# An antibody Fv against 5-carboxymethyl-2-hydroxymuconate isomerase

The target is 5-carboxymethyl-2-hydroxymuconate isomerase from Rhodobacterales.

Target sequence: MPHIVIEHSKGLENSHDLQALCDRLWDVFAAHASIKGPETVRVRTIATTASRIGVEPQTFAHATLLLLPGRDEATRGDLAKITLAALEEALPDVGSLTVRLSDLNPPYLKRML

Starting Fv, numbered sequentially along each chain: VH: EVQLVESGGGLVQPGGSLRLSCAASGFTLSLYDMSWVRQAPGKGLEWVATISSEGGDTYYLDSVKGRFTISRDSSKNTLYLQMNSLRAEDTAVYYCAPGPENKTSYWGQGTLVTVSS VL: DIQMTQSPSSLSASVGDRVTITCKASQNVLFSLAWYQQKPGKAPKTLIYLTLFRKTGVPSRFSGSGSGTDFTLTISSLQPEDFATYFCLQYHSSTQTFGQGTKVEIK

Here is the predicted structure of the unmutated complex.
């Protein structure tokens, strides 16, 4: 049930192929042994309307990995590392790239068509 | 430009000692895991030792543990391999190798160690 | 220790061929697998890290796949400069292990 949510500085959607980034992250996560089936992975980007960061250039992307609990620290670290690597591949000129994990605490409900 | 330059190889008798050096330029060596990897003539690659980034934990191939010591000097941006009690089977080209996730993808050119009577 | 079994040990191929090299780990190494290229008389260079990610300057015809214990390097259309020996490396455990290598030769 992974959700990968990428918040980013305004304008990246115009200068980078963010759909390709989402597709890449979906593929990378779907291939990971700790992820059951590709239908469980959801990736999206969110452009912010205003921001300030402590580096130049004034661009950032921040990924939050929302995962059900239960994976060990090595597996969680591995998922974070591949996420950062995918961000670096797609956004090599962005000033700040960061990744964090967050738990999808039960109950987690879904409905699919 | 990123460079790794190995030195200190040579001919030594069994039981002898050598100290290999790897001078790094173009990046800060201590921010990354660094390894020594060797290749015997006509053979494949064999990992020898790693020193981890920051904290400096060291790990060794079983056959060299207790005989070899990996270290670094951050002020000189240099990696070392102290090799003691050398054996004929230690004969190889020794490479200074960045960890796979290091920004640089290139190894040094290697330094030949020959252990022979 | 984690053993890495690389297949085949050598192969002959023509320019333009699709080449597949496999690596099998004796234990789960997650995505902590890298691929290296070594040309005769030269130092190795890193092609791929974390199973899937090309290093800067590596052509897009190189791709990695797999996870856990079974890994593949694919060259989609072999070029003259790709004739070399290829090695996998697991770096999941503190004691790292190379595969024995695959020599890719021109037919």

All structures and outcomes described here are computed predictions that no experiment has verified.

## Round 1: light F31M

Light Phe31, in CDR-L1, rests against target Ala31, His32 and Ile82, and its backbone hydrogen-bonds to target Asp78. Following F31M, the complex is predicted to be more stable, and the mutation is kept.

Methionine preserves the hydrogen bond and trades packing on Ala31 for packing on Asp78. Light Ser67, already hydrogen-bonded to the backbone of target Ala33, now also lies against His32 and Ala33. A flexible side chain may let the surfaces settle closer.

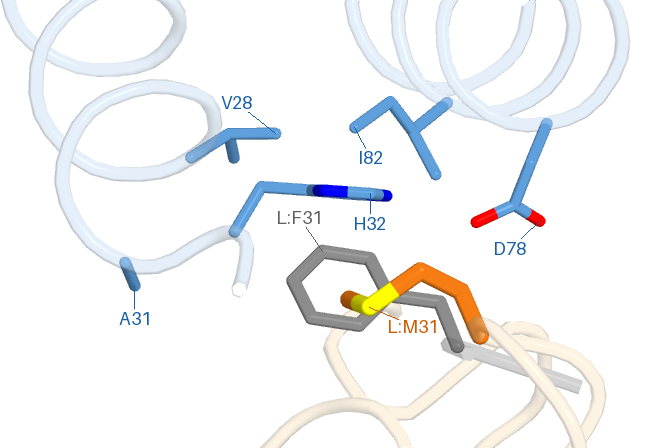
Light F31M beside target Ala31, His32, Asp78 and Ile82, with the old side chain gray, the new one orange and the target's residues blue. In every panel, a dashed line is a polar contact in that particular model; some don't hold up in repeat predictions, and the text doesn't count them.

## Round 2: light S32G

Light Ser32 only grazes target Asp78 and Lys81. If S32G is introduced, no real change in binding is expected, so serine stays.

Glycine still brushes Asp78, and the serine hydroxyl apparently contributes little.

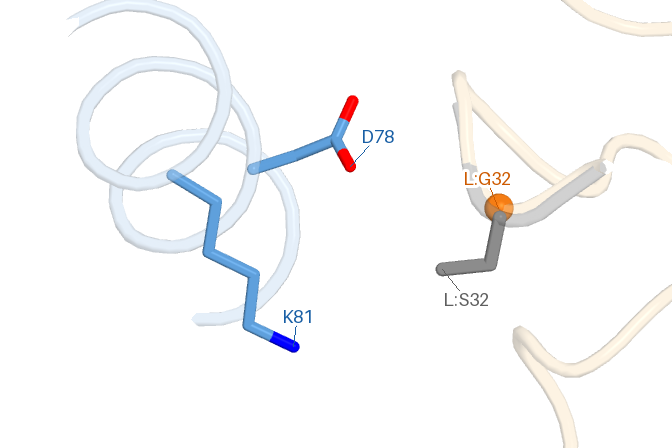
Light S32G with target Asp78 and Lys81.

## Round 3: light F53L

Light Phe53, in CDR-L2, lies across target Arg24, Val28, Ile82, Ala85, Ala86 and Glu89. The F53L variant is predicted to bind far worse and is dropped.

It has no reliably modelled binding position. Leucine is also hydrophobic, but probably lacks the reach and flat face to cover this helical surface.

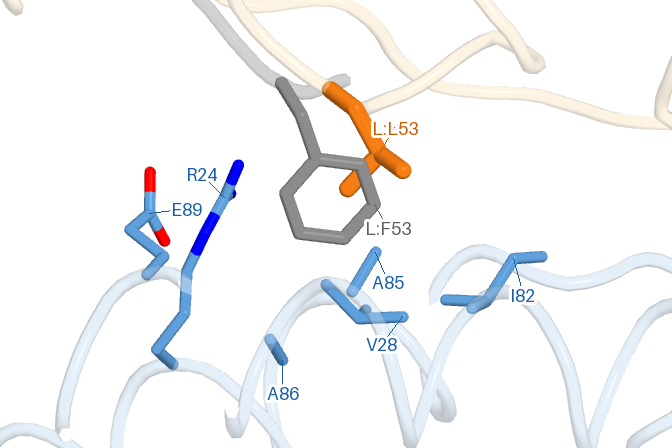
Light F53L with target Arg24, Val28, Ile82, Ala85, Ala86 and Glu89.

## Round 4: light F53Y

F53Y adds a hydroxyl to the same ring. Set against the best design so far, the variant shows inferior computed binding, and phenylalanine remains.

Tyrosine hydrogen-bonds to the backbone of target Ile82 but loses its packing on Arg24 and Val28. Accommodating the polar group may shift the ring away from Val28, at a cost the new bond does not repay.

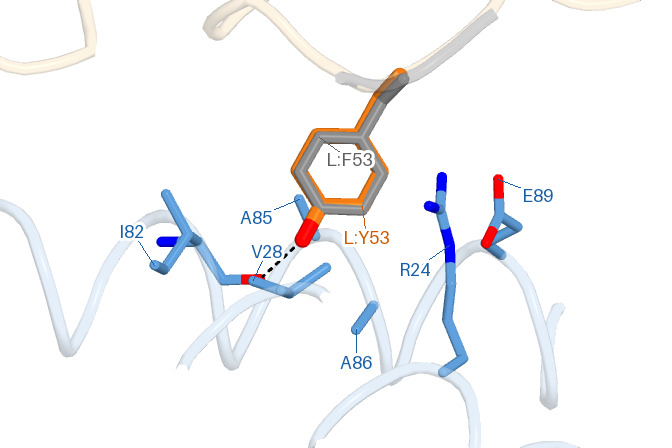
Light F53Y with target Arg24, Val28, Ile82 and Ala85.

## Round 5: light M31Y

Light Met31 contacts target His32, Asp78 and Ile82. For the M31Y variant, predicted affinity falls steeply, so methionine is retained.

Tyrosine keeps that packing and hydrogen-bonds to the backbone of target Ala31, while light Tyr49 gains contact with target Ala85. However, the backbone bond to Asp78 disappears, as does the hold of light Ser67 on His32 and Ala33. The longer, rigid side chain seems to pry this edge of the interface apart.

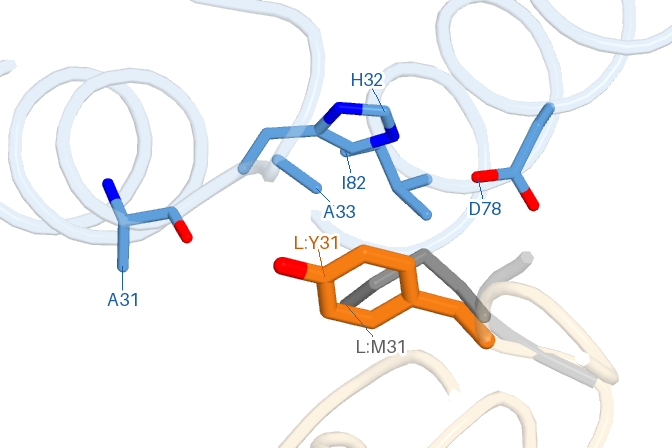
Light M31Y with target Ala31, His32, Ala33, Asp78 and Ile82.

## Round 6: light L30S/Y49L/F53M

Light Leu30 sits against target Ala74 and Asp78, framework Tyr49 skims target Ala85, and Phe53 covers the patch around Ile82. Relative to the best design so far, L30S/Y49L/F53M makes the modelled interaction much weaker and is discarded.

The variant cannot be placed on the target with confidence. Lost nonpolar surface is a plausible cause, but no single mutation can be blamed.

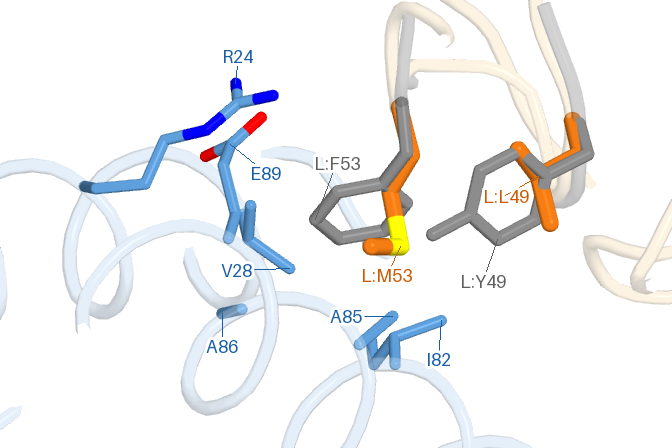
Light F53M and Y49L, laid onto the earlier design's pose, with target Val28, Ile82, Ala85 and Glu89.

## Round 7: light L30A

L30A shortens the light-chain leucine that meets target Ala74 and Asp78. Following this mutation, the complex is predicted to be far less stable, and leucine stays.

No dependable binding arrangement emerges. A methyl group probably cannot reach the target helix, which suggests that this small contact is an important anchor.

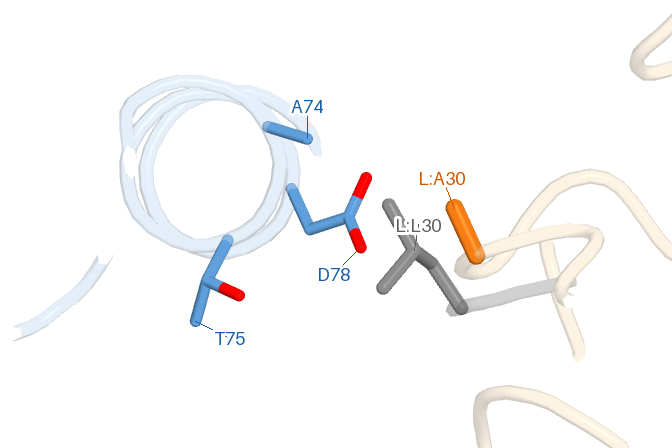
Light L30A with target Ala74, Thr75 and Asp78.

## Round 8: heavy L31E

Heavy Leu31, in CDR-H1, has no lasting contact with the target. If L31E is introduced, binding is expected to improve, and this variant becomes the best design so far.

Glutamate makes no steady contact either, so the contacts do not explain the gain.

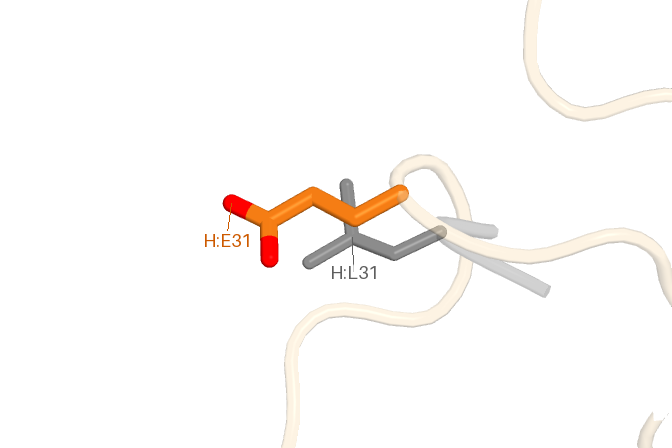
Heavy L31E, with no target residue close enough to be drawn.

## Round 9: light S32F/L52T/F53L

Light Ser32 borders target Asp78 and Lys81. Light Leu52 touches target Val28 and hydrogen-bonds through its backbone to target Arg24, next to the broad contact made by Phe53. The S32F/L52T/F53L variant is predicted to bind far worse and is rejected.

Its position on the target is uncertain. F53L alone had a similar effect, so little can be concluded about the other two mutations.

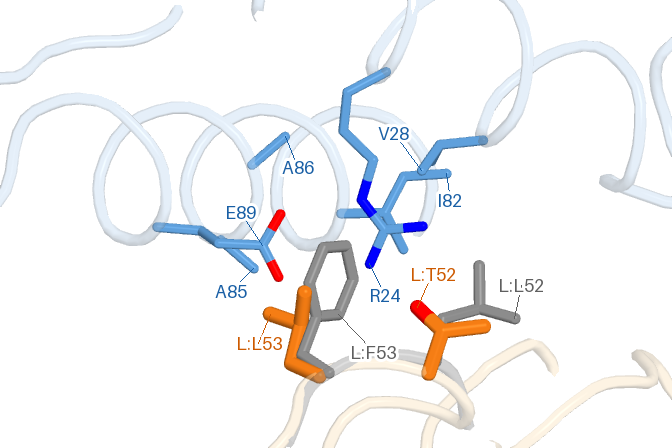
Light F53L and L52T, laid onto the earlier design's pose, with target Arg24, Val28, Ile82 and Ala85.

## Round 10: heavy K103R

Heavy Lys103, in CDR-H3, does not consistently touch the target. Compared with the best design so far, K103R gives essentially indistinguishable computed binding and is not adopted.

Arginine keeps the positive charge and likewise finds no steady partner.

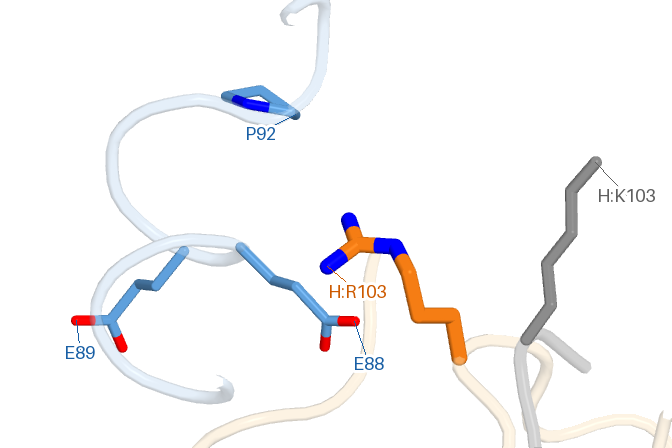
Heavy K103R with target Glu88, Glu89 and Pro92.

## Round 11: light H92V

Light His92, in CDR-L3, makes no persistent target contact. For the H92V variant, predicted affinity stays about level, and histidine remains.

Valine also stays clear of the target, which probably explains why the change in chemistry matters so little.

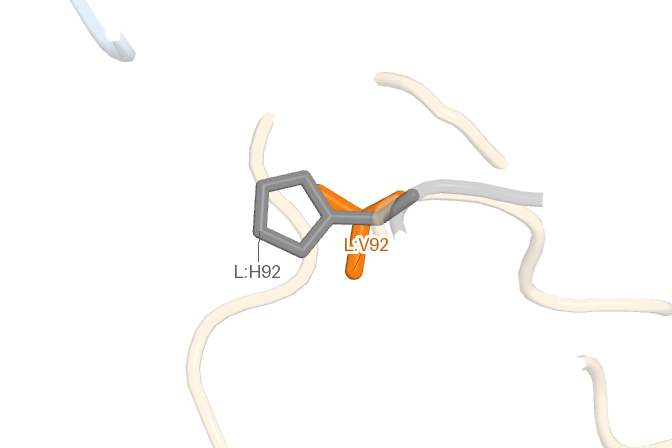
Light H92V, with no target residue near enough to be shown.

## Round 12: heavy E101D/K103R and light L52T

Heavy Glu101 forms a salt bridge with target Lys81, heavy Lys103 has no steady partner, and light Leu52 meets target Arg24 and Val28. Together, the three mutations make the modelled interaction stronger, and all are carried forward.

Asp101 keeps the salt bridge, and Arg103 remains unengaged. Thr52 gives up Val28 but adds a side-chain hydrogen bond to Arg24 alongside the backbone one, and light Tyr49 settles against target Ala85. A hydroxyl suits an arginine neighbour, and K103R alone was neutral, but the gain cannot be assigned to one mutation.

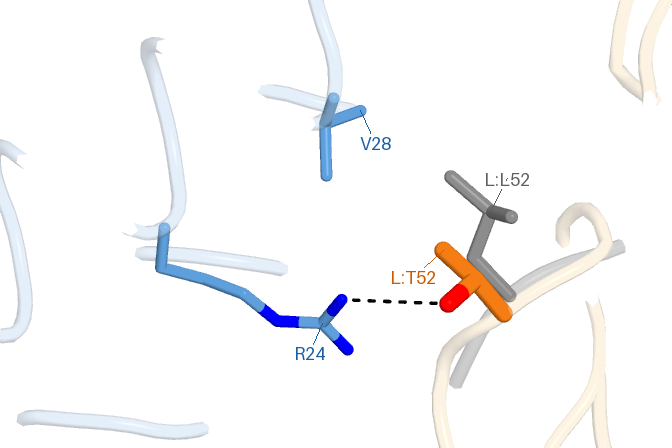
Light L52T with target Arg24 and Val28.

## Round 13: heavy E31R/D101E and light M31F

Heavy Glu31 lacks a steady contact, heavy Asp101 pairs with target Lys81, and light Met31 lies against target His32, Asp78 and Ile82. Following these mutations, the complex is predicted to be less stable, and none is kept.

Heavy Arg31 gains no partner, and Glu101 now only grazes Lys81, although it formed the salt bridge in earlier designs. Light Phe31 reaches target Val28 and Ala31 but no longer packs against Asp78, keeping just its backbone bond there. The lost bridge may contribute, as may the reversal of rounds 1 and 8.

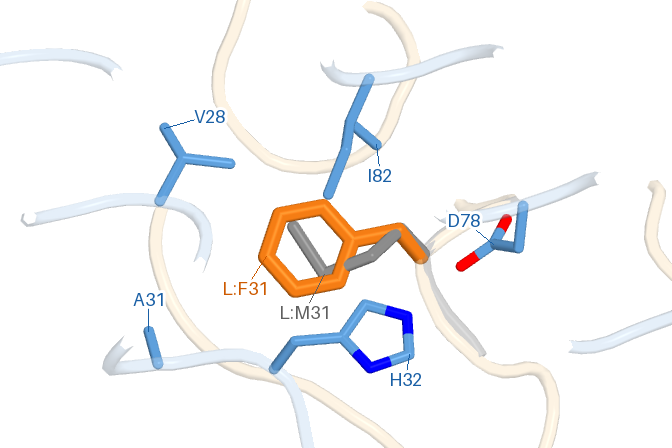
Light M31F with target Val28, Ala31, His32, Asp78 and Ile82.

## Round 14: light M31I

Light Met31 combines side-chain packing with a backbone hydrogen bond to target Asp78. If M31I is introduced, binding is expected to be impaired, so methionine stays.

Isoleucine touches the same target residues, His32, Asp78 and Ile82, but the hydrogen bond is gone. Branching close to the backbone may disturb the geometry that bond needs.

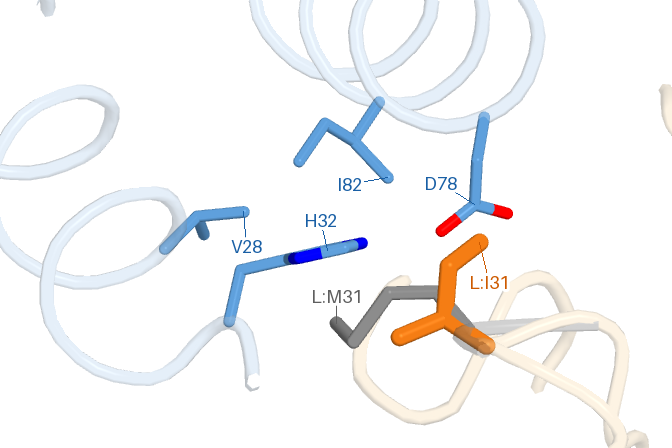
Light M31I with target Val28, His32, Asp78 and Ile82.

## Round 15: light F53L

Light Phe53 now covers target Arg24, Val28, Ile82, Ala85 and Ala86. The F53L variant is again predicted to bind far worse and is set aside.

As in round 3, no trustworthy placement results. The mutations gained since then apparently cannot make up for the missing ring.

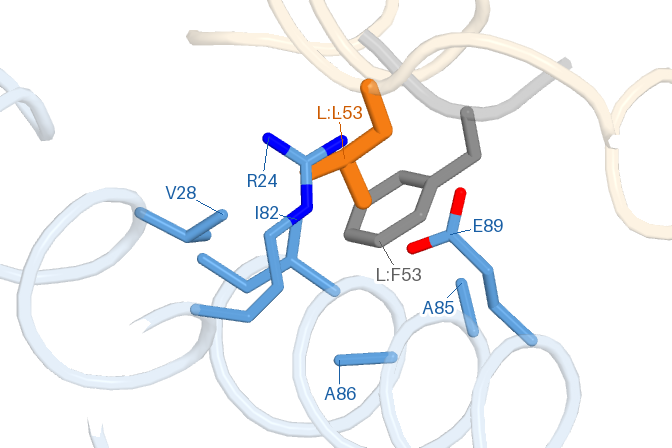
Light F53L with target Arg24, Val28, Ile82, Ala85 and Ala86.

## Round 16: light Y49R/T52S/F53Y

Light Tyr49 rests on target Ala85, Thr52 hydrogen-bonds to target Arg24, and Phe53 spans Val28 and the helix bearing Ile82. Set against the best design so far, Y49R/T52S/F53Y shows inferior computed binding and is dropped.

Arg49 still touches Ala85 and adds a salt bridge to target Glu88, while Ser52 preserves the bonds to Arg24. Tyr53 again bonds to the Ile82 backbone and leaves Val28, and heavy Asp101 loses its bridge to target Lys81. These losses may outweigh the new charge pair, though the mutations' separate effects are unresolved.

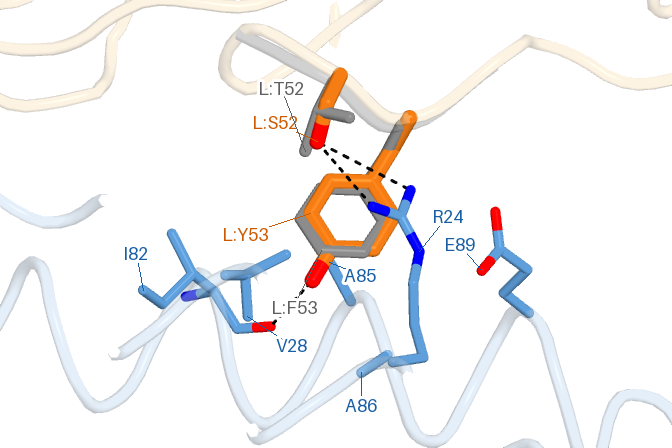
Light F53Y and T52S with target Arg24, Val28, Ile82 and Glu89.

## Round 17: heavy D101I

Heavy Asp101 supplies the salt bridge to target Lys81. For the D101I variant, predicted affinity falls, and aspartate is retained.

Isoleucine has no charge to offer lysine and makes no steady contact. This single mutation supports the inference that the salt bridge contributes to binding.

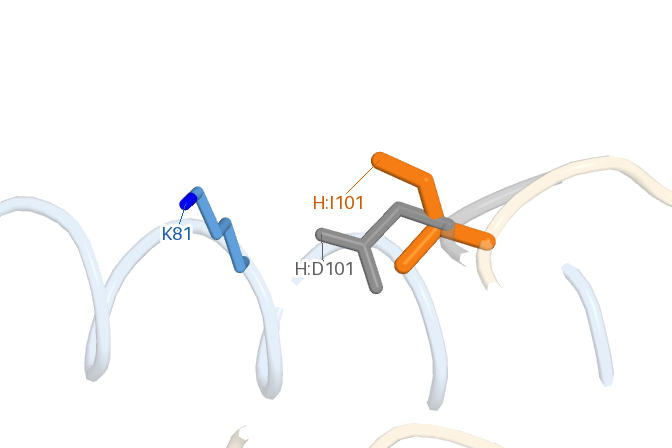
Heavy D101I with target Lys81.

## Round 18: light T52I/F53Y/R54E

Light Thr52 bonds to target Arg24, Phe53 occupies the neighbouring nonpolar patch, and Arg54 lightly touches target Glu89. Relative to the best design so far, T52I/F53Y/R54E makes the modelled interaction weaker and is not kept.

Ile52 packs against target Val28 but bonds to Arg24 only through its backbone. Tyr53 once more loses Val28 and bonds to the Ile82 backbone. Glu54 places a negative charge beside Glu89, and heavy Asp101 no longer bridges to target Lys81. Any of these changes could contribute.

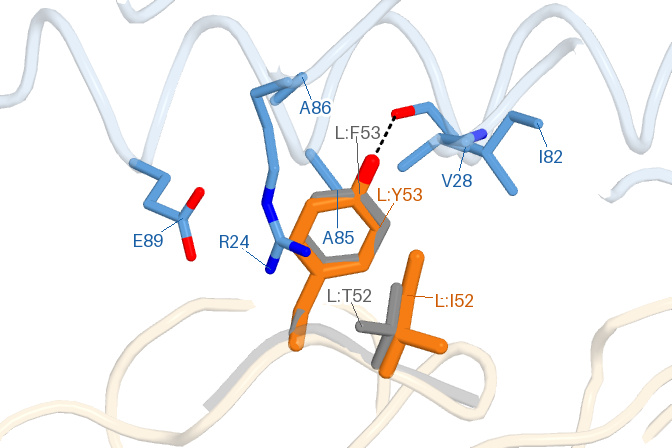
Light F53Y and T52I with target Arg24, Val28, Ile82 and Glu89.

## The final design

The best design overall comes from round 12 and carries heavy L31E/E101D/K103R and light F31M/L52T. Its interface is modelled with confidence, and it is predicted to bind far better than the starting Fv.

Final sequence: VH: EVQLVESGGGLVQPGGSLRLSCAASGFTLSEYDMSWVRQAPGKGLEWVATISSEGGDTYYLDSVKGRFTISRDSSKNTLYLQMNSLRAEDTAVYYCAPGPDNRTSYWGQGTLVTVSS VL: DIQMTQSPSSLSASVGDRVTITCKASQNVLMSLAWYQQKPGKAPKTLIYLTTFRKTGVPSRFSGSGSGTDFTLTISSLQPEDFATYFCLQYHSSTQTFGQGTKVEIK

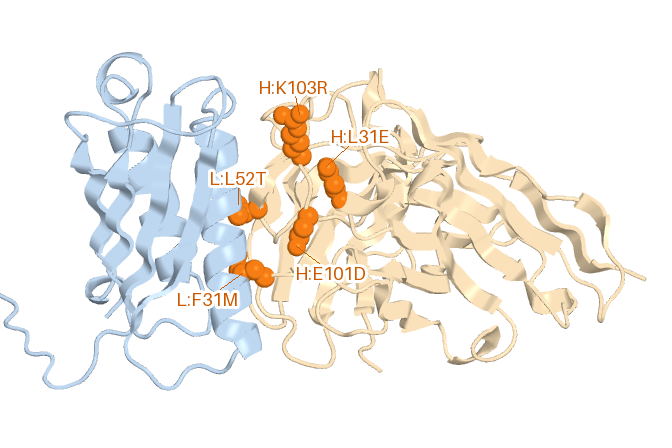
The whole final complex, with the target pale blue, the binder pale orange and the side chains that differ from the start as orange spheres.

## What this target wants from a binder

The predictions favor a largely nonpolar light-chain surface laid across the target's helices. Light position 53 needs phenylalanine over target Val28, Ile82, Ala85 and Ala86, and light position 30 needs the reach of leucine toward Ala74 and Asp78. At light position 31, flexible methionine does best, packing against the target while preserving the backbone bond to Asp78. Light Leu50, never varied, contacts Lys81 and Ile82, and light Tyr49 rests on Ala85.

Polar contacts surround this core. The predictions favor an acidic residue at heavy position 101 for target Lys81. The best design also pairs light Thr52 with target Arg24, although that mutation was never tested alone, and keeps light Ser67 bonded to the Ala33 backbone. Glutamate at heavy position 31 is favored for reasons the contacts do not reveal.

The predictions argue against shortening light Leu30, replacing light Phe53 with leucine or tyrosine, placing tyrosine or isoleucine at light position 31, or removing the charge at heavy position 101. An acidic residue beside target Glu89 is also suspect. In these models, a new hydrogen bond or salt bridge is a poor bargain when it displaces the contacts that already hold the complex together.